# Designing a minibinder for a bacterial ASCH domain-containing protein

Our target is an ASCH domain-containing protein from bacteria.

Target sequence: MGQWLLVRQKSTGKAEPEKIYKGVGAMKAITIREPWASMIADGKKMIEVRTWKTRHRGKLLLCAGKRKPGPLAGLAFAVADLADVRPLRPTDRNKTGGIFIPGAYAWVLSNIKKIQPFPARGWPGIFDHPIN

Starting binder: QNEAEAQALLINYIDSLEKVVPAEGRAKLEKIVKESGVSDRPLSKDELTETLKQAARVLGDYVDDLEITSKFHKQYDKIAKALGIDDDDDGPQ

In silico complex, binder last:
């Protein structure tokens, strides 16, 4: 709904709304457990650590998992850019919140922007979340 | 008991996913099937959980259509229920 915002005031060269939202519009998302989700929201962590890598780059909705308690648990809380996925380095520890796992990947987040939190259910891996 | 049900559902999940991903995604699913043995022998709860998560990562990497991914998320939920798992994240901690 809001995405048709789409588009559009009359403006030359603007994309058609329907192409942007094939099917129903969605943003890629991941789920991050507390306390790491709160560390991202507080600007203390900007590298997520995973033992697997992804092809995805660009916008990523950040959701906090329900398993661990915390102020963001069960909520989508930020949007970021997934700027890079590369081998994790020991020197990344000051950006991961202290996490280092040999052989893991650094998921480098940039442009982290907090949003008004809303309830969001997650799944493993990167998943689609509807955008209105 | 629930593991056998979950394994049958997981095989169907993977078979269905192969139909909607490009060749690179199918190759990754074929590797998952081969390495896990999911089509060859009964898997434990832990083996089924790891195989399910690996397949879900392929879904996320190769499918951008919300209608399609929503159908797979419903299948995921059935498998997770049969396994008795409620883990909704994929972090190492």
């Amino acid at each position: 709904m809001g995405q048709w915002l789409l588009v559009r005031q009359k403006s030359t060269g603007k994309a058609e709304p329907e192409k942007i939202y094939k099917g129903v519009g969605a943003m890629k998302a991941i789920t991050i457990r507390e306390p790491w989700a709160s560390m991202i929201a507080d600007g203390k962590k900007m590298i997520e650590v995973r033992t697997w890598k992804t092809r995805h780059r660009g916008k990523l909705l950040l959701c906090a998992g329900k398993r661990k308690p915390g102020p963001l648990a069960g909520l989508a809380f930020a949007v970021a850019d997934l700027a890079d996925v590369r081998p994790l380095r020991p020197t990344d520890r000051n950006k991961t919140g202290g996490i280092f796992i040999p052989g893991a990947y650094a998921w480098v987040l940039s442009n982290i922007k907090k949003i008004q939190p809303f309830p969001a259910r997650g799944w493993p891996g990167i998943f689609d979340h509807p955008i209105n | 008991q629930n593991e056998a049900e979950a394994q049958a559902l997981l095989i169907n999940y993977i078979d269905s996913l192969e139909k909607v991903v490009p060749a690179e995604g199918r190759a990754k699913l074929e590797k998952i099937v081969k390495e896990s043995g999911v089509s060859d022998r009964p898997l434990s709860k832990d083996e089924l959980t790891e195989t399910l998560k690996q397949a879900a990562r392929v879904l996320g990497d190769y499918v951008d259509d919300l209608e399609i991914t929503s159908k797979f998320h419903k299948q995921y939920d059935k498998i997770a229920k049969a396994l008795g798992i409620d883990d909704d994240d994929d972090g190492p901690q």

Every structure and binding effect we discuss is a computer prediction, not a measurement.

## 1. Gln1 to Gly

We begin at the binder's N-terminus, changing Gln1 to Gly, and computed binding stays about the same. Neither residue makes a lasting contact with the target, so there is presumably little to lose. The starting binder remains our working design.

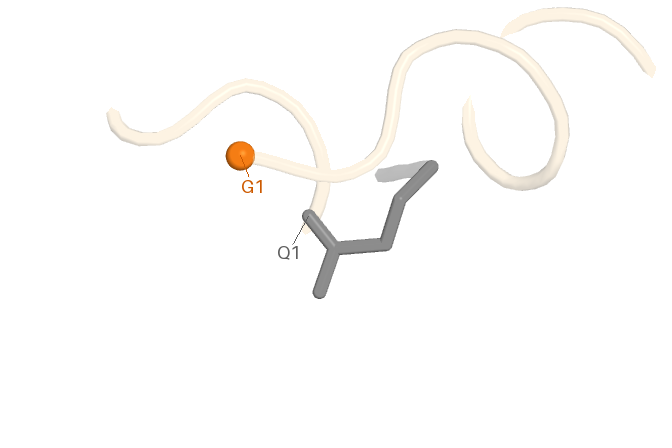
Gln1 to Gly, with the old binder overlaid on the new pose, the old side chain gray and the new orange; target residues would be blue, but none is close enough to draw. Throughout, dashed lines are the polar contacts of just the one model drawn; the text goes by what most predictions agree on, which may be fewer bonds.

## 2. Leu66 to Ala

In the binder's fourth helix, Leu66 to Ala is predicted to impair binding. Leucine rests against the target's Val24, Ala26, Asp128 and Pro130, a largely nonpolar patch. Alanine holds none of these contacts, probably because its methyl group cannot reach. Further away, the binder's Asp90 loses a hydrogen bond to the target's Trp52.

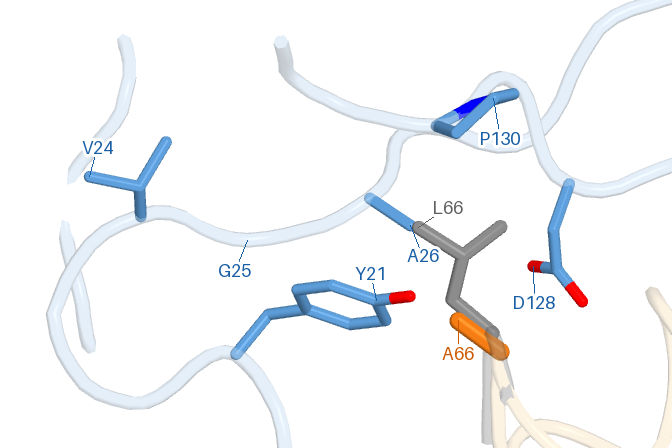
Leu66 to Ala, shown with the target's Val24, Ala26, Asp128 and Pro130.

## 3. Leu66 to Asn

What about Leu66 to Asn? This variant is less likely to bind than the working design, by the model. Asparagine is nearer to leucine in size, but it is polar and only grazes the target's Asp128 and Pro130. Together with alanine, it suggests that this patch needs both bulk and hydrophobicity. We keep leucine.

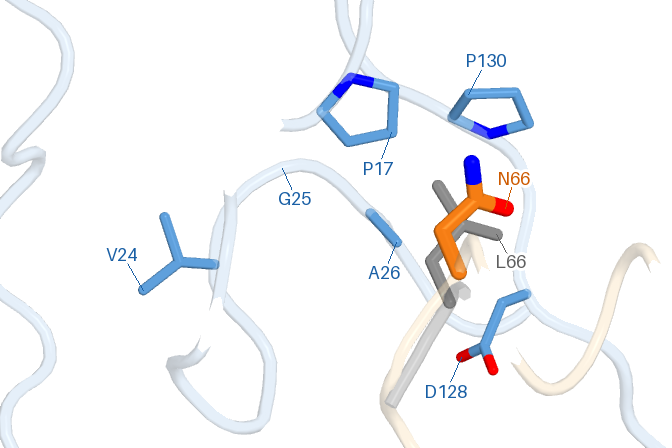
Leu66 to Asn, near the target's Val24, Ala26, Asp128 and Pro130.

## 4. Arg57 to Lys

Now to the binder's third helix, where Arg57 to Lys sends computed binding sharply down. Both residues lie against the target's Trp52, while the binder's Asp90 trades its hydrogen bond with that tryptophan for a salt bridge to the target's Arg50. Arginine's flat guanidinium group may suit the aromatic ring better, but the contacts alone do not explain so large a drop.

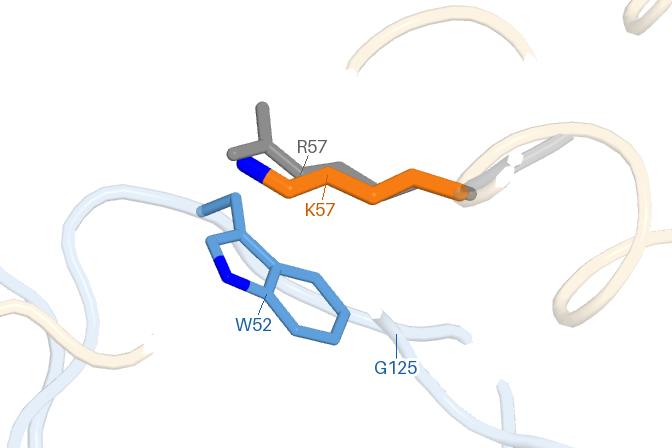
Arg57 to Lys, beside the target's Trp52 and Gly125.

## 5. Asp61 to Pro

Along the same helix, Asp61 to Pro scores below the working design in predicted binding. Aspartate nestles against the target's Thr54 and Arg55, hydrogen bonding to the threonine and to the arginine's backbone. Proline has no polar side chain and merely brushes the target's Ile126. Despite new bonds elsewhere, the binder's Lys53, Tyr62 and Val63 also lose contacts, so the rigid ring may disturb this whole stretch.

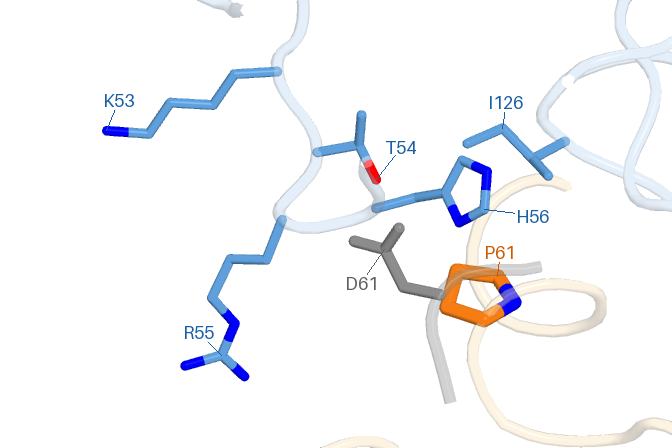
Asp61 to Pro, with the target's Thr54, Arg55 and Ile126.

## 6. Asp90 to Arg

In the binder's acidic tail we try Asp90 to Arg, and computed binding goes down. Aspartate sits against the target's Trp52 and Pro124, with hydrogen bonds to Trp52 and the backbone of Gly125. Arginine makes only glancing contacts. These include the target's Arg33 and Arg50, so a long, positive side chain is probably unwelcome here.

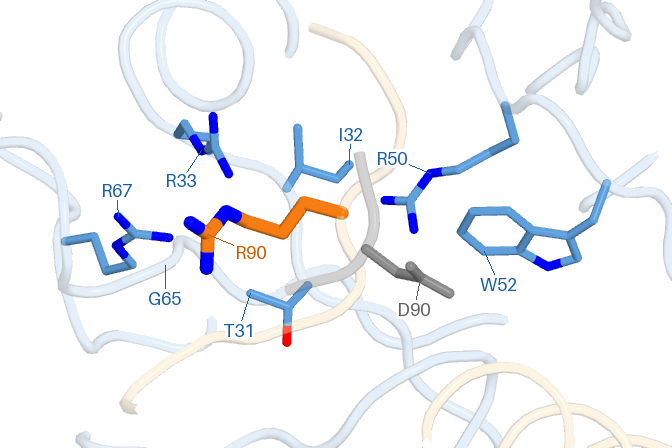
Asp90 to Arg, among the target's Arg33, Arg50 and Trp52.

## 7. Gly60 to Tyr

Back in the third helix, Gly60 to Tyr makes the binder far less likely to bind, by the model. Glycine's backbone hydrogen bonds to the target's Lys28. With tyrosine, the complex cannot be placed reliably, so we have no new contacts to read. A plausible inference is that this close approach leaves no room for a ring.

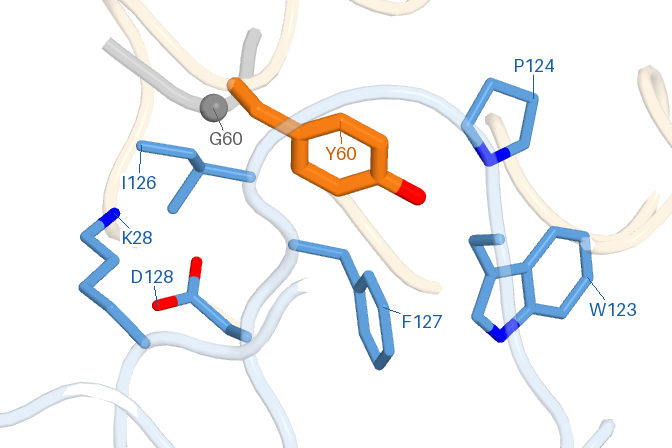
Gly60 to Tyr, drawn with the target's Lys28, Ile126 and Phe127.

## 8. Thr69 to Tyr

The fourth-helix substitution Thr69 to Tyr is predicted to impair binding. Threonine touches the target's Asp128 and hydrogen bonds to it. Tyrosine lies against Phe127 and Asp128, but its hydrogen bond goes to the target's Lys28, and the binder's Lys53 comes off the target's Pro124. A hydroxyl on a short side chain seems better placed for Asp128.

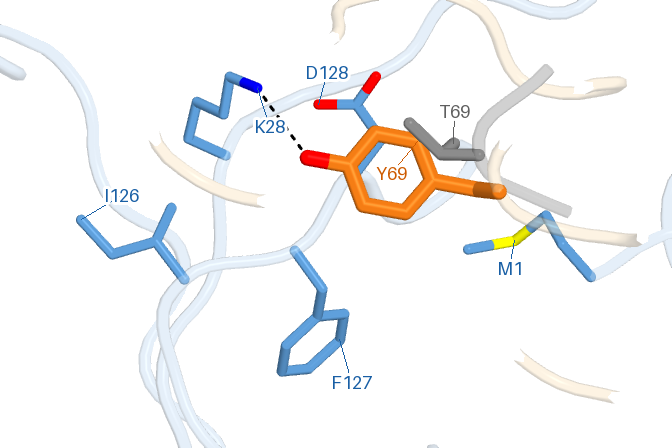
Thr69 to Tyr, next to the target's Lys28, Phe127 and Asp128.

## 9. Glu24 to Lys

With Glu24 to Lys, in the binder's second helix, predicted binding is essentially unchanged. Glutamate only skims the target's Arg55, and lysine finds no regular partner. This position seems too peripheral for even a charge reversal to matter, and we stay with glutamate.

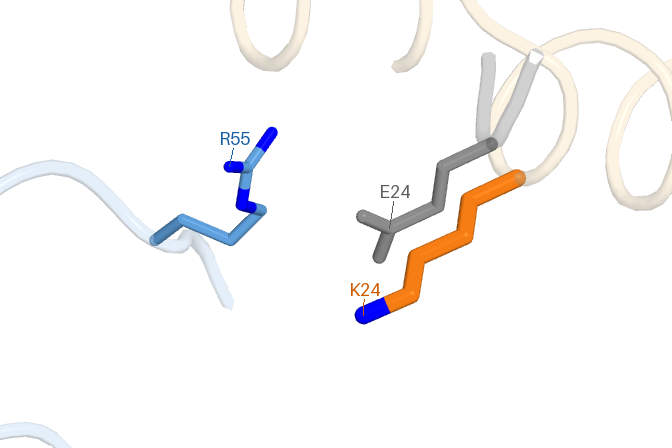
Glu24 to Lys, with the target's Arg55.

## 10. Asp77 to Glu

Next comes Asp77 to Glu in the fourth helix, and computed binding goes down. Aspartate does two jobs, forming a salt bridge with the target's Arg121 and a hydrogen bond to Trp123. Glutamate keeps only the salt bridge, so its extra methylene probably spoils the geometry. The binder's tail picks up new bonds, but its Lys53 loses contact with the target's Pro124.

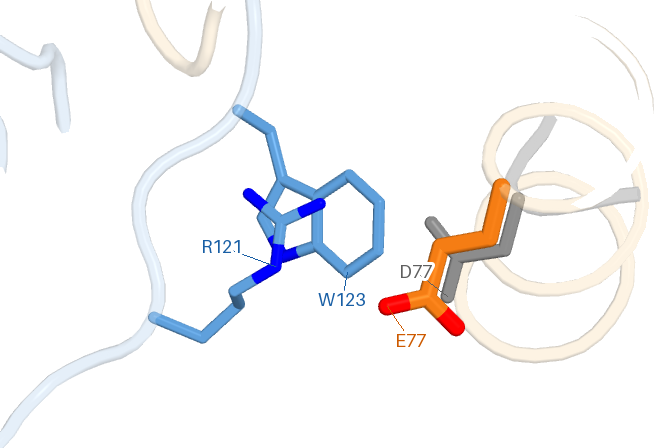
Asp77 to Glu, facing the target's Arg121 and Trp123.

## 11. Asp87 to Phe

We return to the tail for Asp87 to Phe, which is predicted to improve binding. Aspartate forms a salt bridge with the target's Arg67, whereas phenylalanine settles against the target's Thr31, Gly122, Trp123 and Pro124. The binder's Asp88 now touches Arg67 and its Ala56 meets Pro124, though its Asp90 loses the hydrogen bond to Trp52. Covering that patch while a neighbor attends to Arg67 may explain the gain. Phe87 enters the working design.

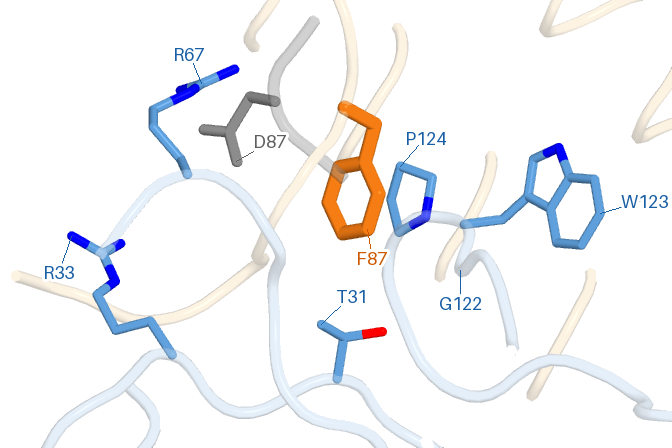
Asp87 to Phe, with the target's Thr31, Arg67, Gly122, Trp123 and Pro124.

## 12. Pro92 to Ser

Near the binder's C-terminus, Pro92 to Ser gives a variant that is more likely to bind, by the model. Proline leans on the target's Val49 and Ile101. Serine lies against Ile32 and Arg33 instead, hydrogen bonding to Glu48 and the backbone of Arg33.

The neighbors shift too. The binder's Asp89 gains a backbone hydrogen bond to the target's Arg50, and its Gln93 swaps one to Arg33 for bonds to Lys45 and Glu48. A flexible, polar residue apparently lets the tail reach more partners. We carry Ser92 forward.

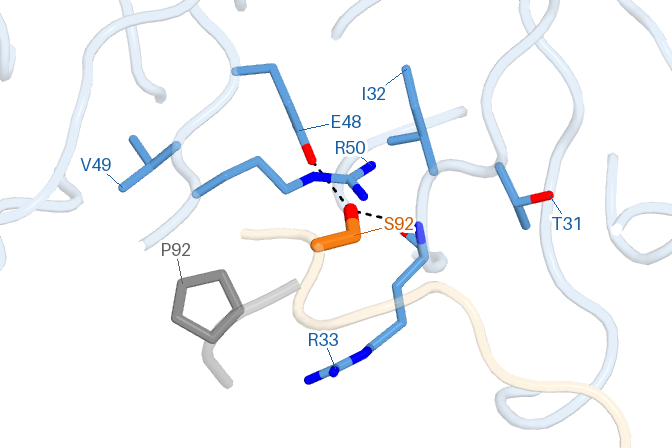
Pro92 to Ser, with the old binder overlaid on the new pose, beside the target's Ile32, Arg33, Glu48 and Val49.

## 13. Asp61 to Glu

Asp61 to Glu, in the third helix, scores far below the working design in predicted binding. Glutamate forms a salt bridge with the target's Arg55 but gives up aspartate's hydrogen bonds and close fit with Thr54 and Arg55. The binder's Thr69, Asp77 and Phe87 each lose an interaction too, though others appear. Taken with proline, this suggests that the site needs aspartate's short polar reach, and charge alone is not enough.

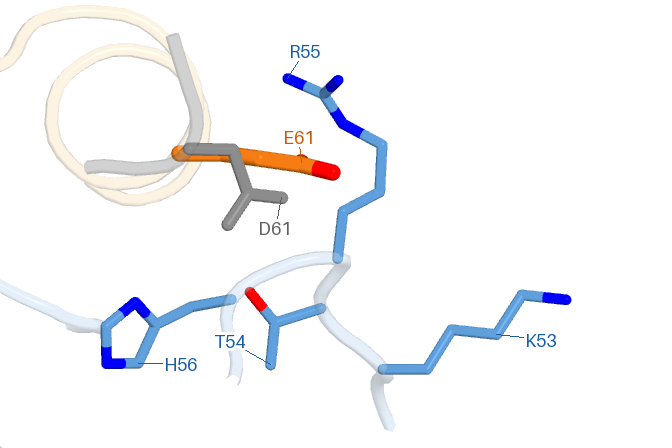
Asp61 to Glu, alongside the target's Thr54 and Arg55.

## 14. Gly91 to Glu

When we change Gly91 to Glu in the tail, computed binding goes down steeply. Glycine only lightly touches the target's Arg33, Val49 and Arg50, and glutamate just grazes Arg50. Around it, the binder's Asp89 and Asp90 lose backbone hydrogen bonds to the target's Arg50 and Trp52, and its Phe87 leaves Thr31. Glycine may matter for the backbone shape it allows.

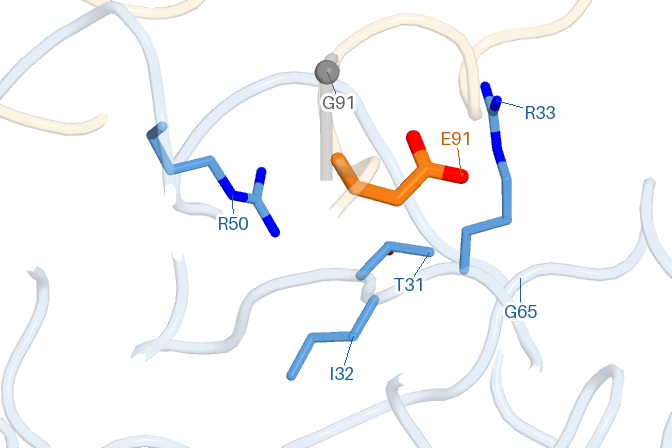
Gly91 to Glu, near the target's Thr31, Arg33 and Arg50.

## 15. Tyr62 to Met

In the third helix, Tyr62 to Met is predicted to impair binding severely. Tyrosine rests on the target's Arg55, which methionine hardly reaches. The binder's Asp61 also loses its hold on Arg55, and its Asp77 loses the hydrogen bond to Trp123, although its Glu24 gains a salt bridge with Arg55. The aromatic ring may hold that arginine in place for Asp61.

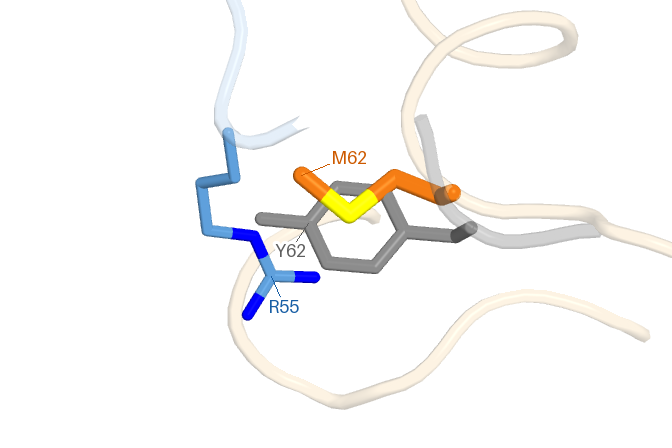
Tyr62 to Met, with the target's Arg55.

## 16. Thr69 to Ser

Thr69 to Ser removes a methyl group from the fourth helix, and computed binding goes up. Like threonine, and unlike tyrosine, serine both touches the target's Asp128 and hydrogen bonds to it. The one new interaction is a distant salt bridge between the binder's Asp88 and the target's Arg67, so the local contacts do not explain the gain. Ser69 joins the working design.

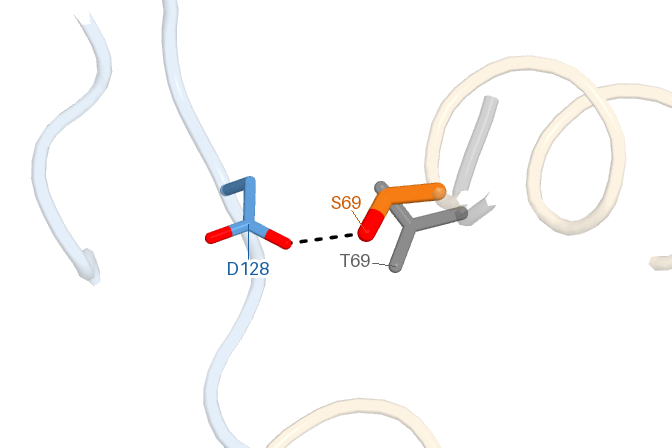
Thr69 to Ser, opposite the target's Asp128.

## 17. Phe87 to Asp

Now we restore the starting residue with Phe87 to Asp, and the variant scores about level with the working design in predicted binding. Phenylalanine's contacts with the target's Thr31, Gly122 and Trp123 give way to a salt bridge with Arg67. The binder's Asp88 moves the other way, releasing Arg67 to lie against Thr31 and Gly122. That exchange of roles may be why phenylalanine's earlier advantage does not show here. We keep Phe87.

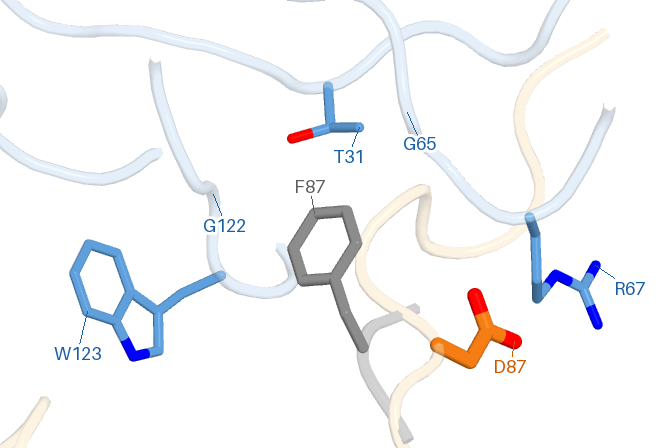
Phe87 to Asp, with the target's Thr31, Arg67, Gly122 and Trp123.

## What this target wants from a binder

Our best design carries Thr69 to Ser, Asp87 to Phe and Pro92 to Ser. Its interface is modelled with confidence, and it is far more likely to bind than the starting binder, by the model.

Final sequence: QNEAEAQALLINYIDSLEKVVPAEGRAKLEKIVKESGVSDRPLSKDELTETLKQAARVLGDYVDDLEISSKFHKQYDKIAKALGIDFDDDGSQ

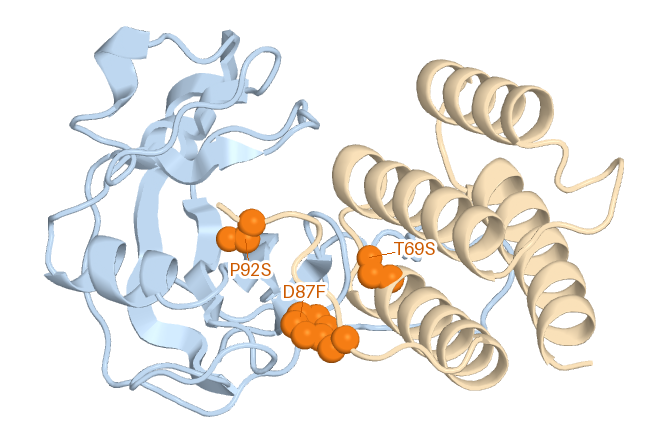
The final complex, with the target pale blue, the binder pale orange and side chains that differ from the start as orange spheres.

In the binder's third helix, the predictions favor Arg57 against the target's Trp52, a tiny Gly60 by Lys28, and a short Asp61 with an aromatic Tyr62 at Thr54 and Arg55. In the fourth helix, they favor a hydrophobic Leu66 on the target's Ala26 and Pro130, a small hydroxyl at position 69 for Asp128, and Asp77 to reach both Arg121 and Trp123.

For the binder's tail, they favor acidic residues facing the target's Arg33 and Arg67, Asp90 at Trp52, a flexible Gly91, and a polar Ser92 by Glu48. Position 87 accepts phenylalanine or aspartate in the final setting.

The predictions argue against bulk at binder positions 60 and 69, alanine or asparagine at 66, proline at 61, methionine at 62, arginine at 90 and glutamate at 91. They also warn against swaps that merely preserve charge: lysine at 57 and glutamate at 61 or 77 all lower computed binding.